# Side-chain edits to a minibinder against a DUF4428 protein

## The starting design

The starting design is a helical minibinder of 94 residues, modelled against a DUF4428 domain-containing protein from Eubacteriales.

Starting binder: SHMLRKFFKKHGINVTPIQLPFLLLIAREVIRDFRKKKSKKEMIDILKDKIRKQLAMNLSKKQVEIVFDVGDKLSDKEMASIRASARIALLNMQ

Target: MSRCVKCGKELNPIDVGLSKKLINRGATEFLCKACLAEKFAVTEALLDEKVRAFRAAGCVLFPPEDKE

Computed backbone of the complex, before any changes:
């Protein structure tokens, strides 16, 4: 299980996808959404909007959400 | 941040506008955490490993030292400007 390199929080697939998309697809350490938002001085809501846009555009890093 | 990316490129350090603040913040974090505990050589080794893992970049020790020195010299105001440029690039990203 991957954890945020800054805060130690357990990462979900959206967190990993955002790190790969914004930083580098080859990265092996990641930040959670909150820590990414902090690094860029943006809100998590903005990052959520970007995830929705990336998903709608077919980015494989953000497959359709499954609500099981 | 355009001029800094050109400077880095001349030294073989290729980063996007979004990656640039990330690279520099890693360097500043290592300096903040270790300047009173580790030699510069040790901090460069730590920084090299973090850059490899978080940015997927295998920089030479000379390249990492350049990043270290820039990160150490930048003011908070200059870092804020670099982050603002990265935010614009993030907003325009597909």

From binder helix 2, Ile18 and Phe22 rest on a largely hydrophobic target surface that includes Leu22, Ile23, Leu31 and Phe40. In helix 3, Lys53 pairs its backbone with target Thr28 and Glu29. Helix 5 and the following loop lie across target Phe40, Val42, Leu46, Lys50 and Phe54.

All structures and binding outcomes here are computed, not measured. Each design is compared with the current lead, initially the starting design.

## Leu25 to Asn

Changing Leu25 to Asn in binder helix 2 is predicted to be tolerated, and the current lead stays. Leucine lies against target Lys39, whereas asparagine only grazes it, suggesting that this packing contributes little.

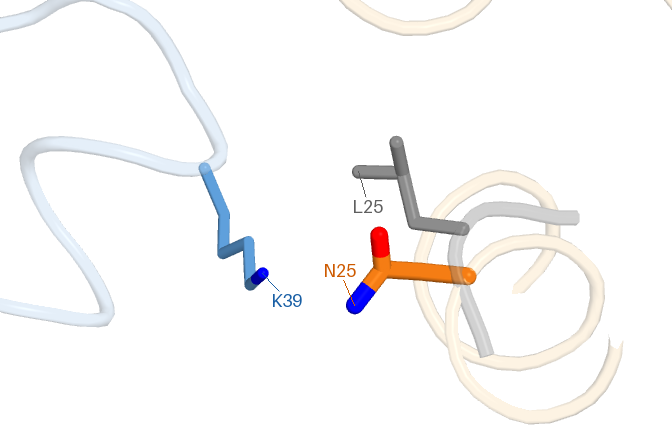
Leu25 to Asn beside target Lys39, with the old side chain gray, the new one orange and the target blue. Only one of the repeated predictions is pictured each time, with dashes for its possible hydrogen bonds; the discussion ignores those that don't recur across predictions.

## Leu90 to Tyr

Leu90 to Tyr, in helix 5, is expected to reduce affinity sharply and is dropped. Leucine contacts target Leu22, Phe40 and Lys50. Tyrosine adds target Leu46 and Leu47 but loses Phe40 and a backbone hydrogen bond to Lys50. The larger ring probably cannot sit as leucine does.

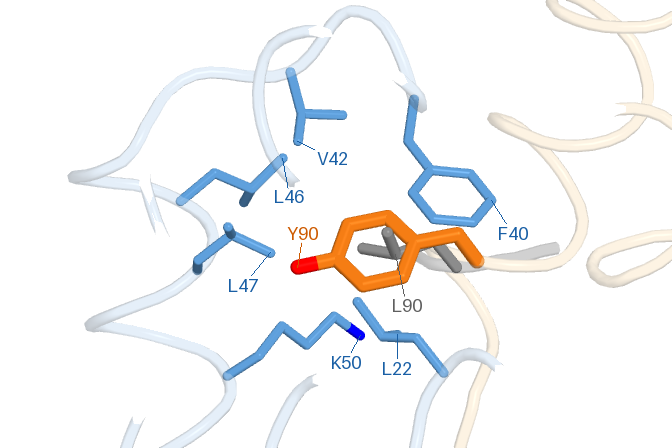
Leu90 to Tyr among target Leu22, Phe40, Val42, Leu46, Leu47 and Lys50.

## Gln94 to Met

At the binder's C-terminus, Gln94 to Met leaves predicted binding about level and is not kept. A backbone hydrogen bond to target Lys21 gives way to glancing contacts with target Lys21, Phe54 and Ala57.

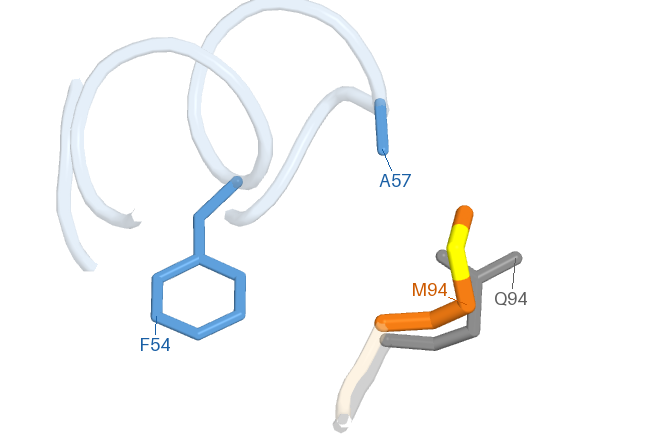
Gln94 to Met near target Phe54 and Ala57.

## Ile18 to Val

For Ile18 to Val in helix 2, the predicted effect is neutral, so isoleucine stays. Both branched side chains reach target Leu22 and Phe40, and the extra carbon appears dispensable.

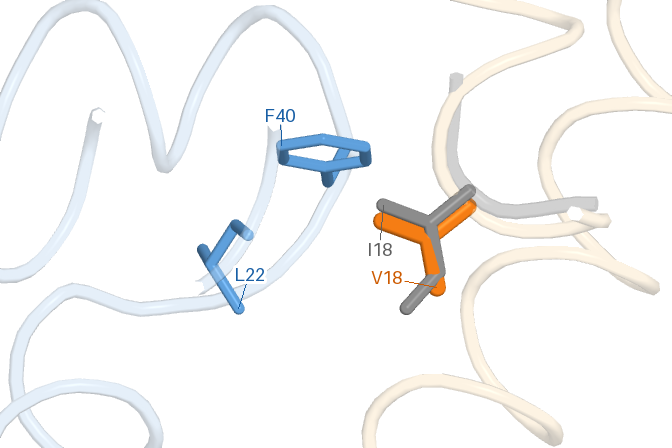
Ile18 to Val with target Leu22 and Phe40.

## Leu25 to Asp

Leu25 to Asp gives a better predicted binder, which becomes the current lead. Nonpolar contact with target Lys39 is replaced by a salt bridge. Elsewhere, binder Gln54 gains a hydrogen bond to target Glu29, while binder Arg83 loses one to the target Glu38 backbone and lies near the like charge of Lys39. Asparagine, similar in size but uncharged, brings the same hydrogen-bond changes without benefit, so the negative charge is the likely cause.

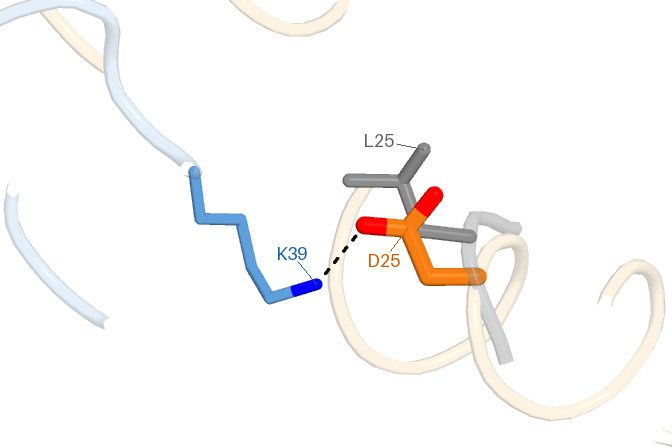
Leu25 to Asp beside target Lys39.

## Ser85 to Asp

In helix 5, Ser85 to Asp is expected to have little effect on affinity and is set aside. Neither residue keeps a lasting contact with the target, so this added charge has no evident partner there.

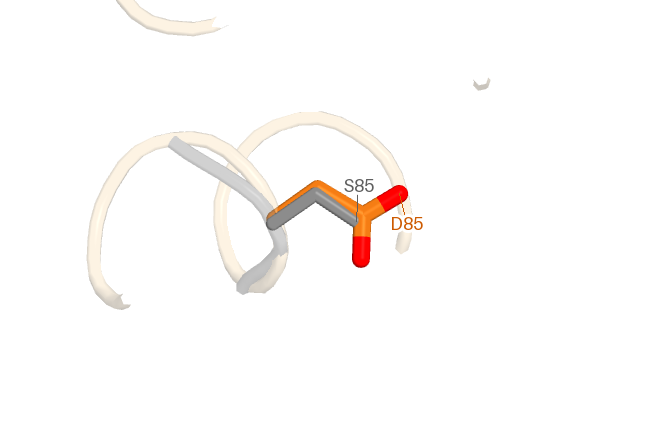
Ser85 to Asp, with no target residue close enough to draw.

## Val15 to Leu

Val15 to Leu, in the loop before helix 2, is predicted to be advantageous and joins Asp25 in the current lead. Neither side chain touches the target consistently, so the contacts do not explain the gain. An effect on the binder's own packing is one possibility.

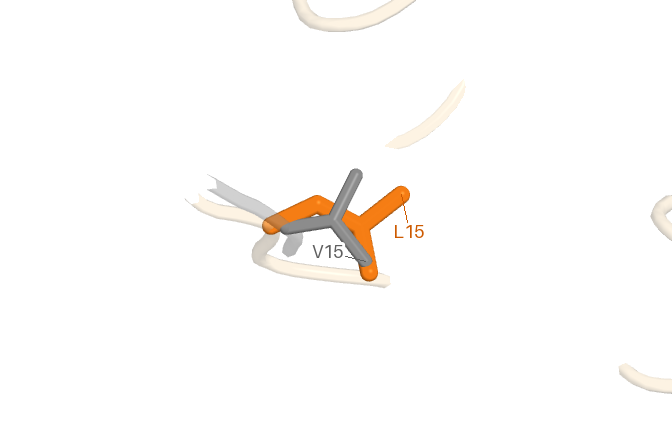
Val15 to Leu, with no target residue near enough to show.

## Leu90 to Glu

With Leu90 to Glu, the design is a far poorer predicted binder and is discarded. In the current lead, leucine nestles against target Leu22, Phe40 and Leu47, and its backbone bonds to Lys50. Glutamate instead forms a salt bridge with target Lys39, and the binder shifts position. Binder Ala86 parts from target Phe40, and binder Met93 from target Lys21 and Leu22, although binder Phe22 gains Phe40. The ion pair apparently cannot repay the lost hydrophobic burial.

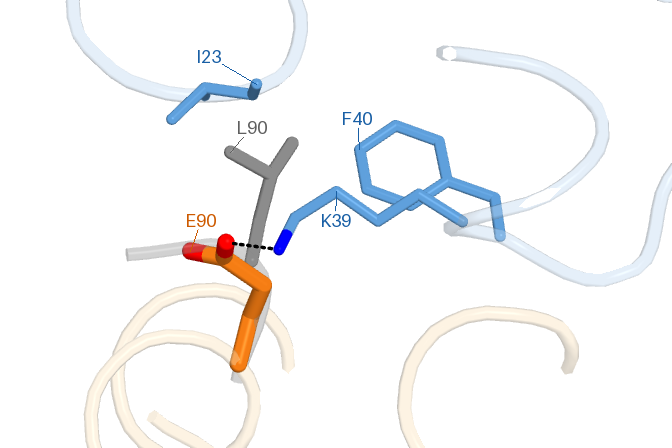
Leu90 to Glu with target Ile23, Lys39 and Phe40, the previous binder overlaid on the new pose.

## Ala86 to Leu

The helix 5 edit Ala86 to Leu is predicted to be severely damaging, and alanine is retained. Alanine sits against target Phe40, while leucine contacts Lys39 as well. Binder Phe22 and Leu90 pick up target Phe40 and Val42, respectively, and binder Ile18 loses target Leu22. Despite the added contacts, the bulkier side chain may keep the helix from seating closely.

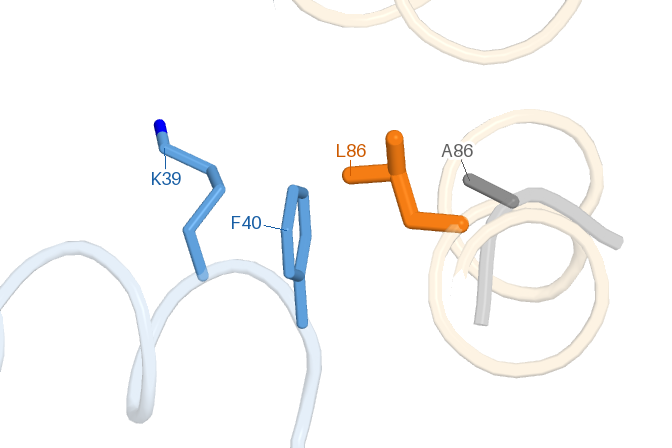
Ala86 to Leu beside target Lys39 and Phe40.

## Leu55 to Met

Leu55 to Met in helix 3 yields a comparable predicted binder and is not carried forward. Methionine preserves both the hydrophobic contact with target Ile23 and the backbone hydrogen bond to target Asn24.

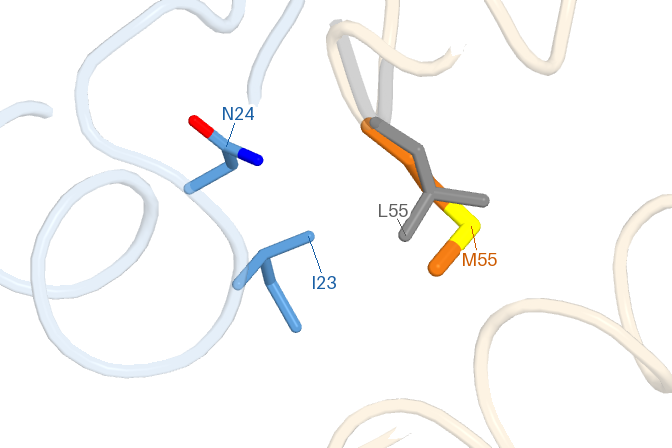
Leu55 to Met with target Ile23 and Asn24.

## Gln94 to Met, alongside Leu15 and Asp25

Applied to the current lead, Gln94 to Met is again predicted to be tolerated without gain and is left out. Glutamine here only brushes target Phe54, and methionine makes similarly faint contact with target Lys21 and Phe54.

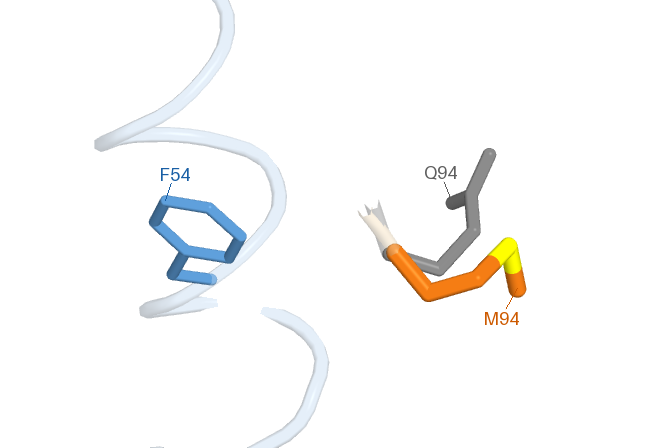
Gln94 to Met near target Phe54.

## Ile18 to Val, alongside Leu15 and Asp25

In the same background, Ile18 to Val leaves expected affinity much as it is, and the current lead stands. As before, valine maintains contact with target Leu22 and Phe40.

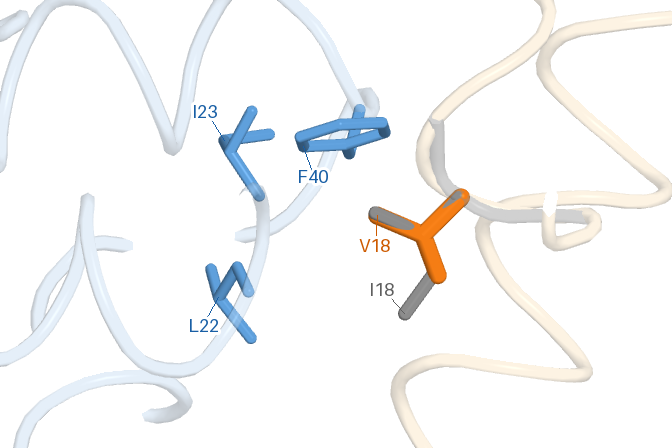
Ile18 to Val with target Leu22, Ile23 and Phe40.

## Ala56 to Gly

Ala56 to Gly, in the loop after helix 3, has a neutral predicted effect and is not adopted. Alanine leans on target Asn24 and Gly26, whereas glycine merely skims these and Ala27. The methyl group seems to add little.

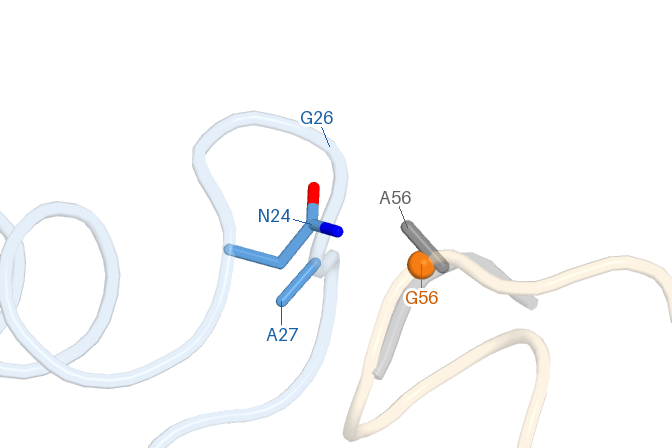
Ala56 to Gly beside target Asn24, Gly26 and Ala27.

## Asn92 to Asp

Near the end of helix 5, Asn92 to Asp is predicted to be tolerated but does not displace the current lead. Both residues lie at the fringe of target Lys50, and aspartate forms no salt bridge. Simply placing an acid near a lysine appears insufficient.

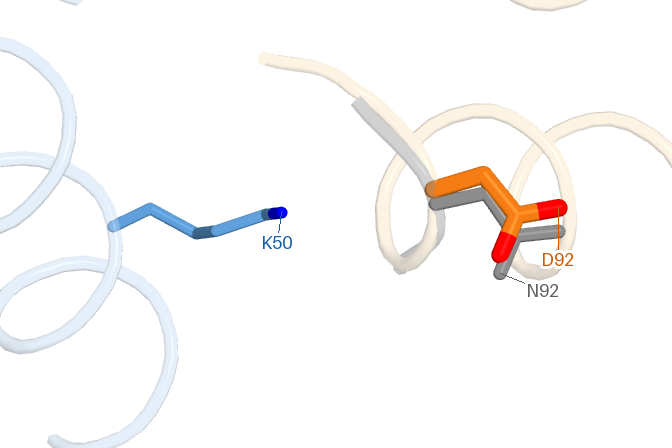
Asn92 to Asp near target Lys50.

## Pro21 to Phe

Pro21 to Phe in binder helix 2 is expected to enhance affinity, and this design becomes the current lead. Proline scarcely reaches target Phe40, whereas phenylalanine lies against target Lys39. Binder Phe22 gains contact with target Leu36 and Phe40, and binder Asp25 now also presses against Lys39, though binder Ile18 loses target Leu22. The ring may cover the lysine's nonpolar stem, and removing proline may also steady the helix. This edit does not separate the two effects.

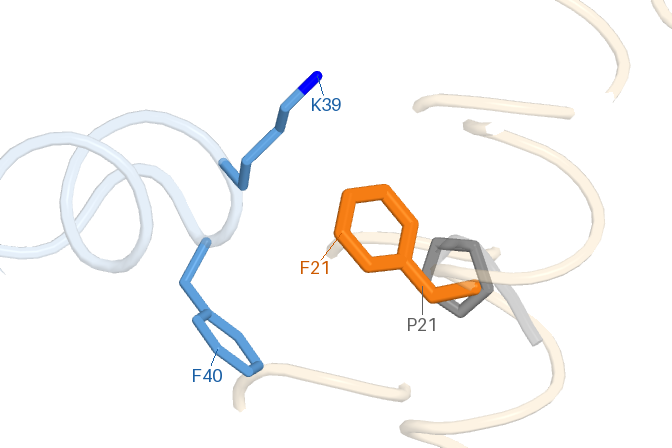
Pro21 to Phe with target Lys39 and Phe40.

## Gln94 to Asn

For Gln94 to Asn, predicted binding is essentially unchanged, so glutamine remains. Marginal contacts with target Lys21 and Phe54 are exchanged for a backbone hydrogen bond to Lys21, which seems to matter little at the chain's end.

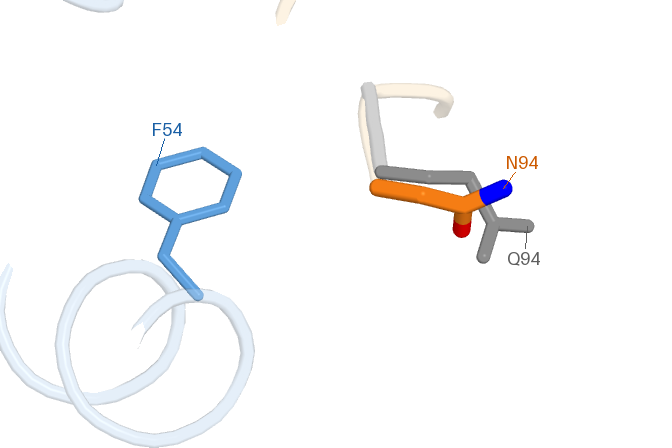
Gln94 to Asn near target Phe54.

## The final design

The best design carries Val15 to Leu, Pro21 to Phe and Leu25 to Asp. It is a far better predicted binder than the starting design, and its interface is modelled with confidence.

Final binder: SHMLRKFFKKHGINLTPIQLFFLLDIAREVIRDFRKKKSKKEMIDILKDKIRKQLAMNLSKKQVEIVFDVGDKLSDKEMASIRASARIALLNMQ

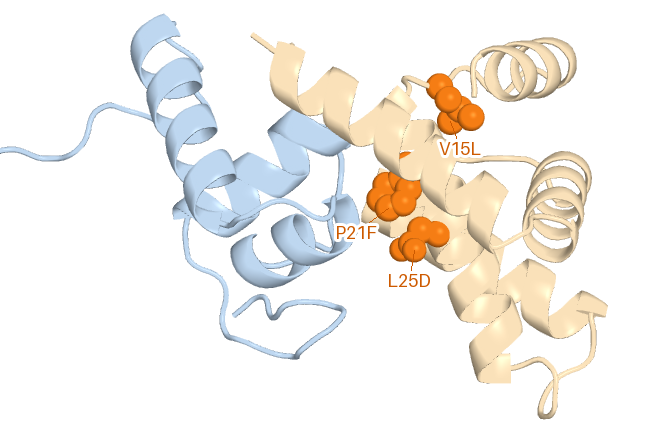
The whole final complex, with the target pale blue, the binder pale orange and side chains that differ from the start as orange spheres.

## What the target wants from a binder

The predictions favor close hydrophobic packing around target Leu22, Ile23 and Phe40, supplied by binder helices 2 and 5. Binder Phe22 spreads over this surface, Ala86 meets Phe40, and Leu90 fits among target Leu22, Phe40, Leu46 and Leu47. Backbone hydrogen bonds from binder Lys53 to target Thr28 and Glu29, and from binder Leu90, Leu91 and Met93 to target Lys50, border this core.

At target Lys39, the predictions favor an acidic side chain at binder position 25 and phenylalanine over proline at 21. They also prefer leucine to valine at 15, outside the direct contacts. The edits tried at binder positions 18, 55, 56, 85, 92 and 94 make little predicted difference.

The predictions most strongly disfavor disturbing helix 5 where it meets target Phe40. They favor keeping binder position 86 small and position 90 aliphatic, avoiding leucine's bulk at the former and a large ring or negative charge at the latter.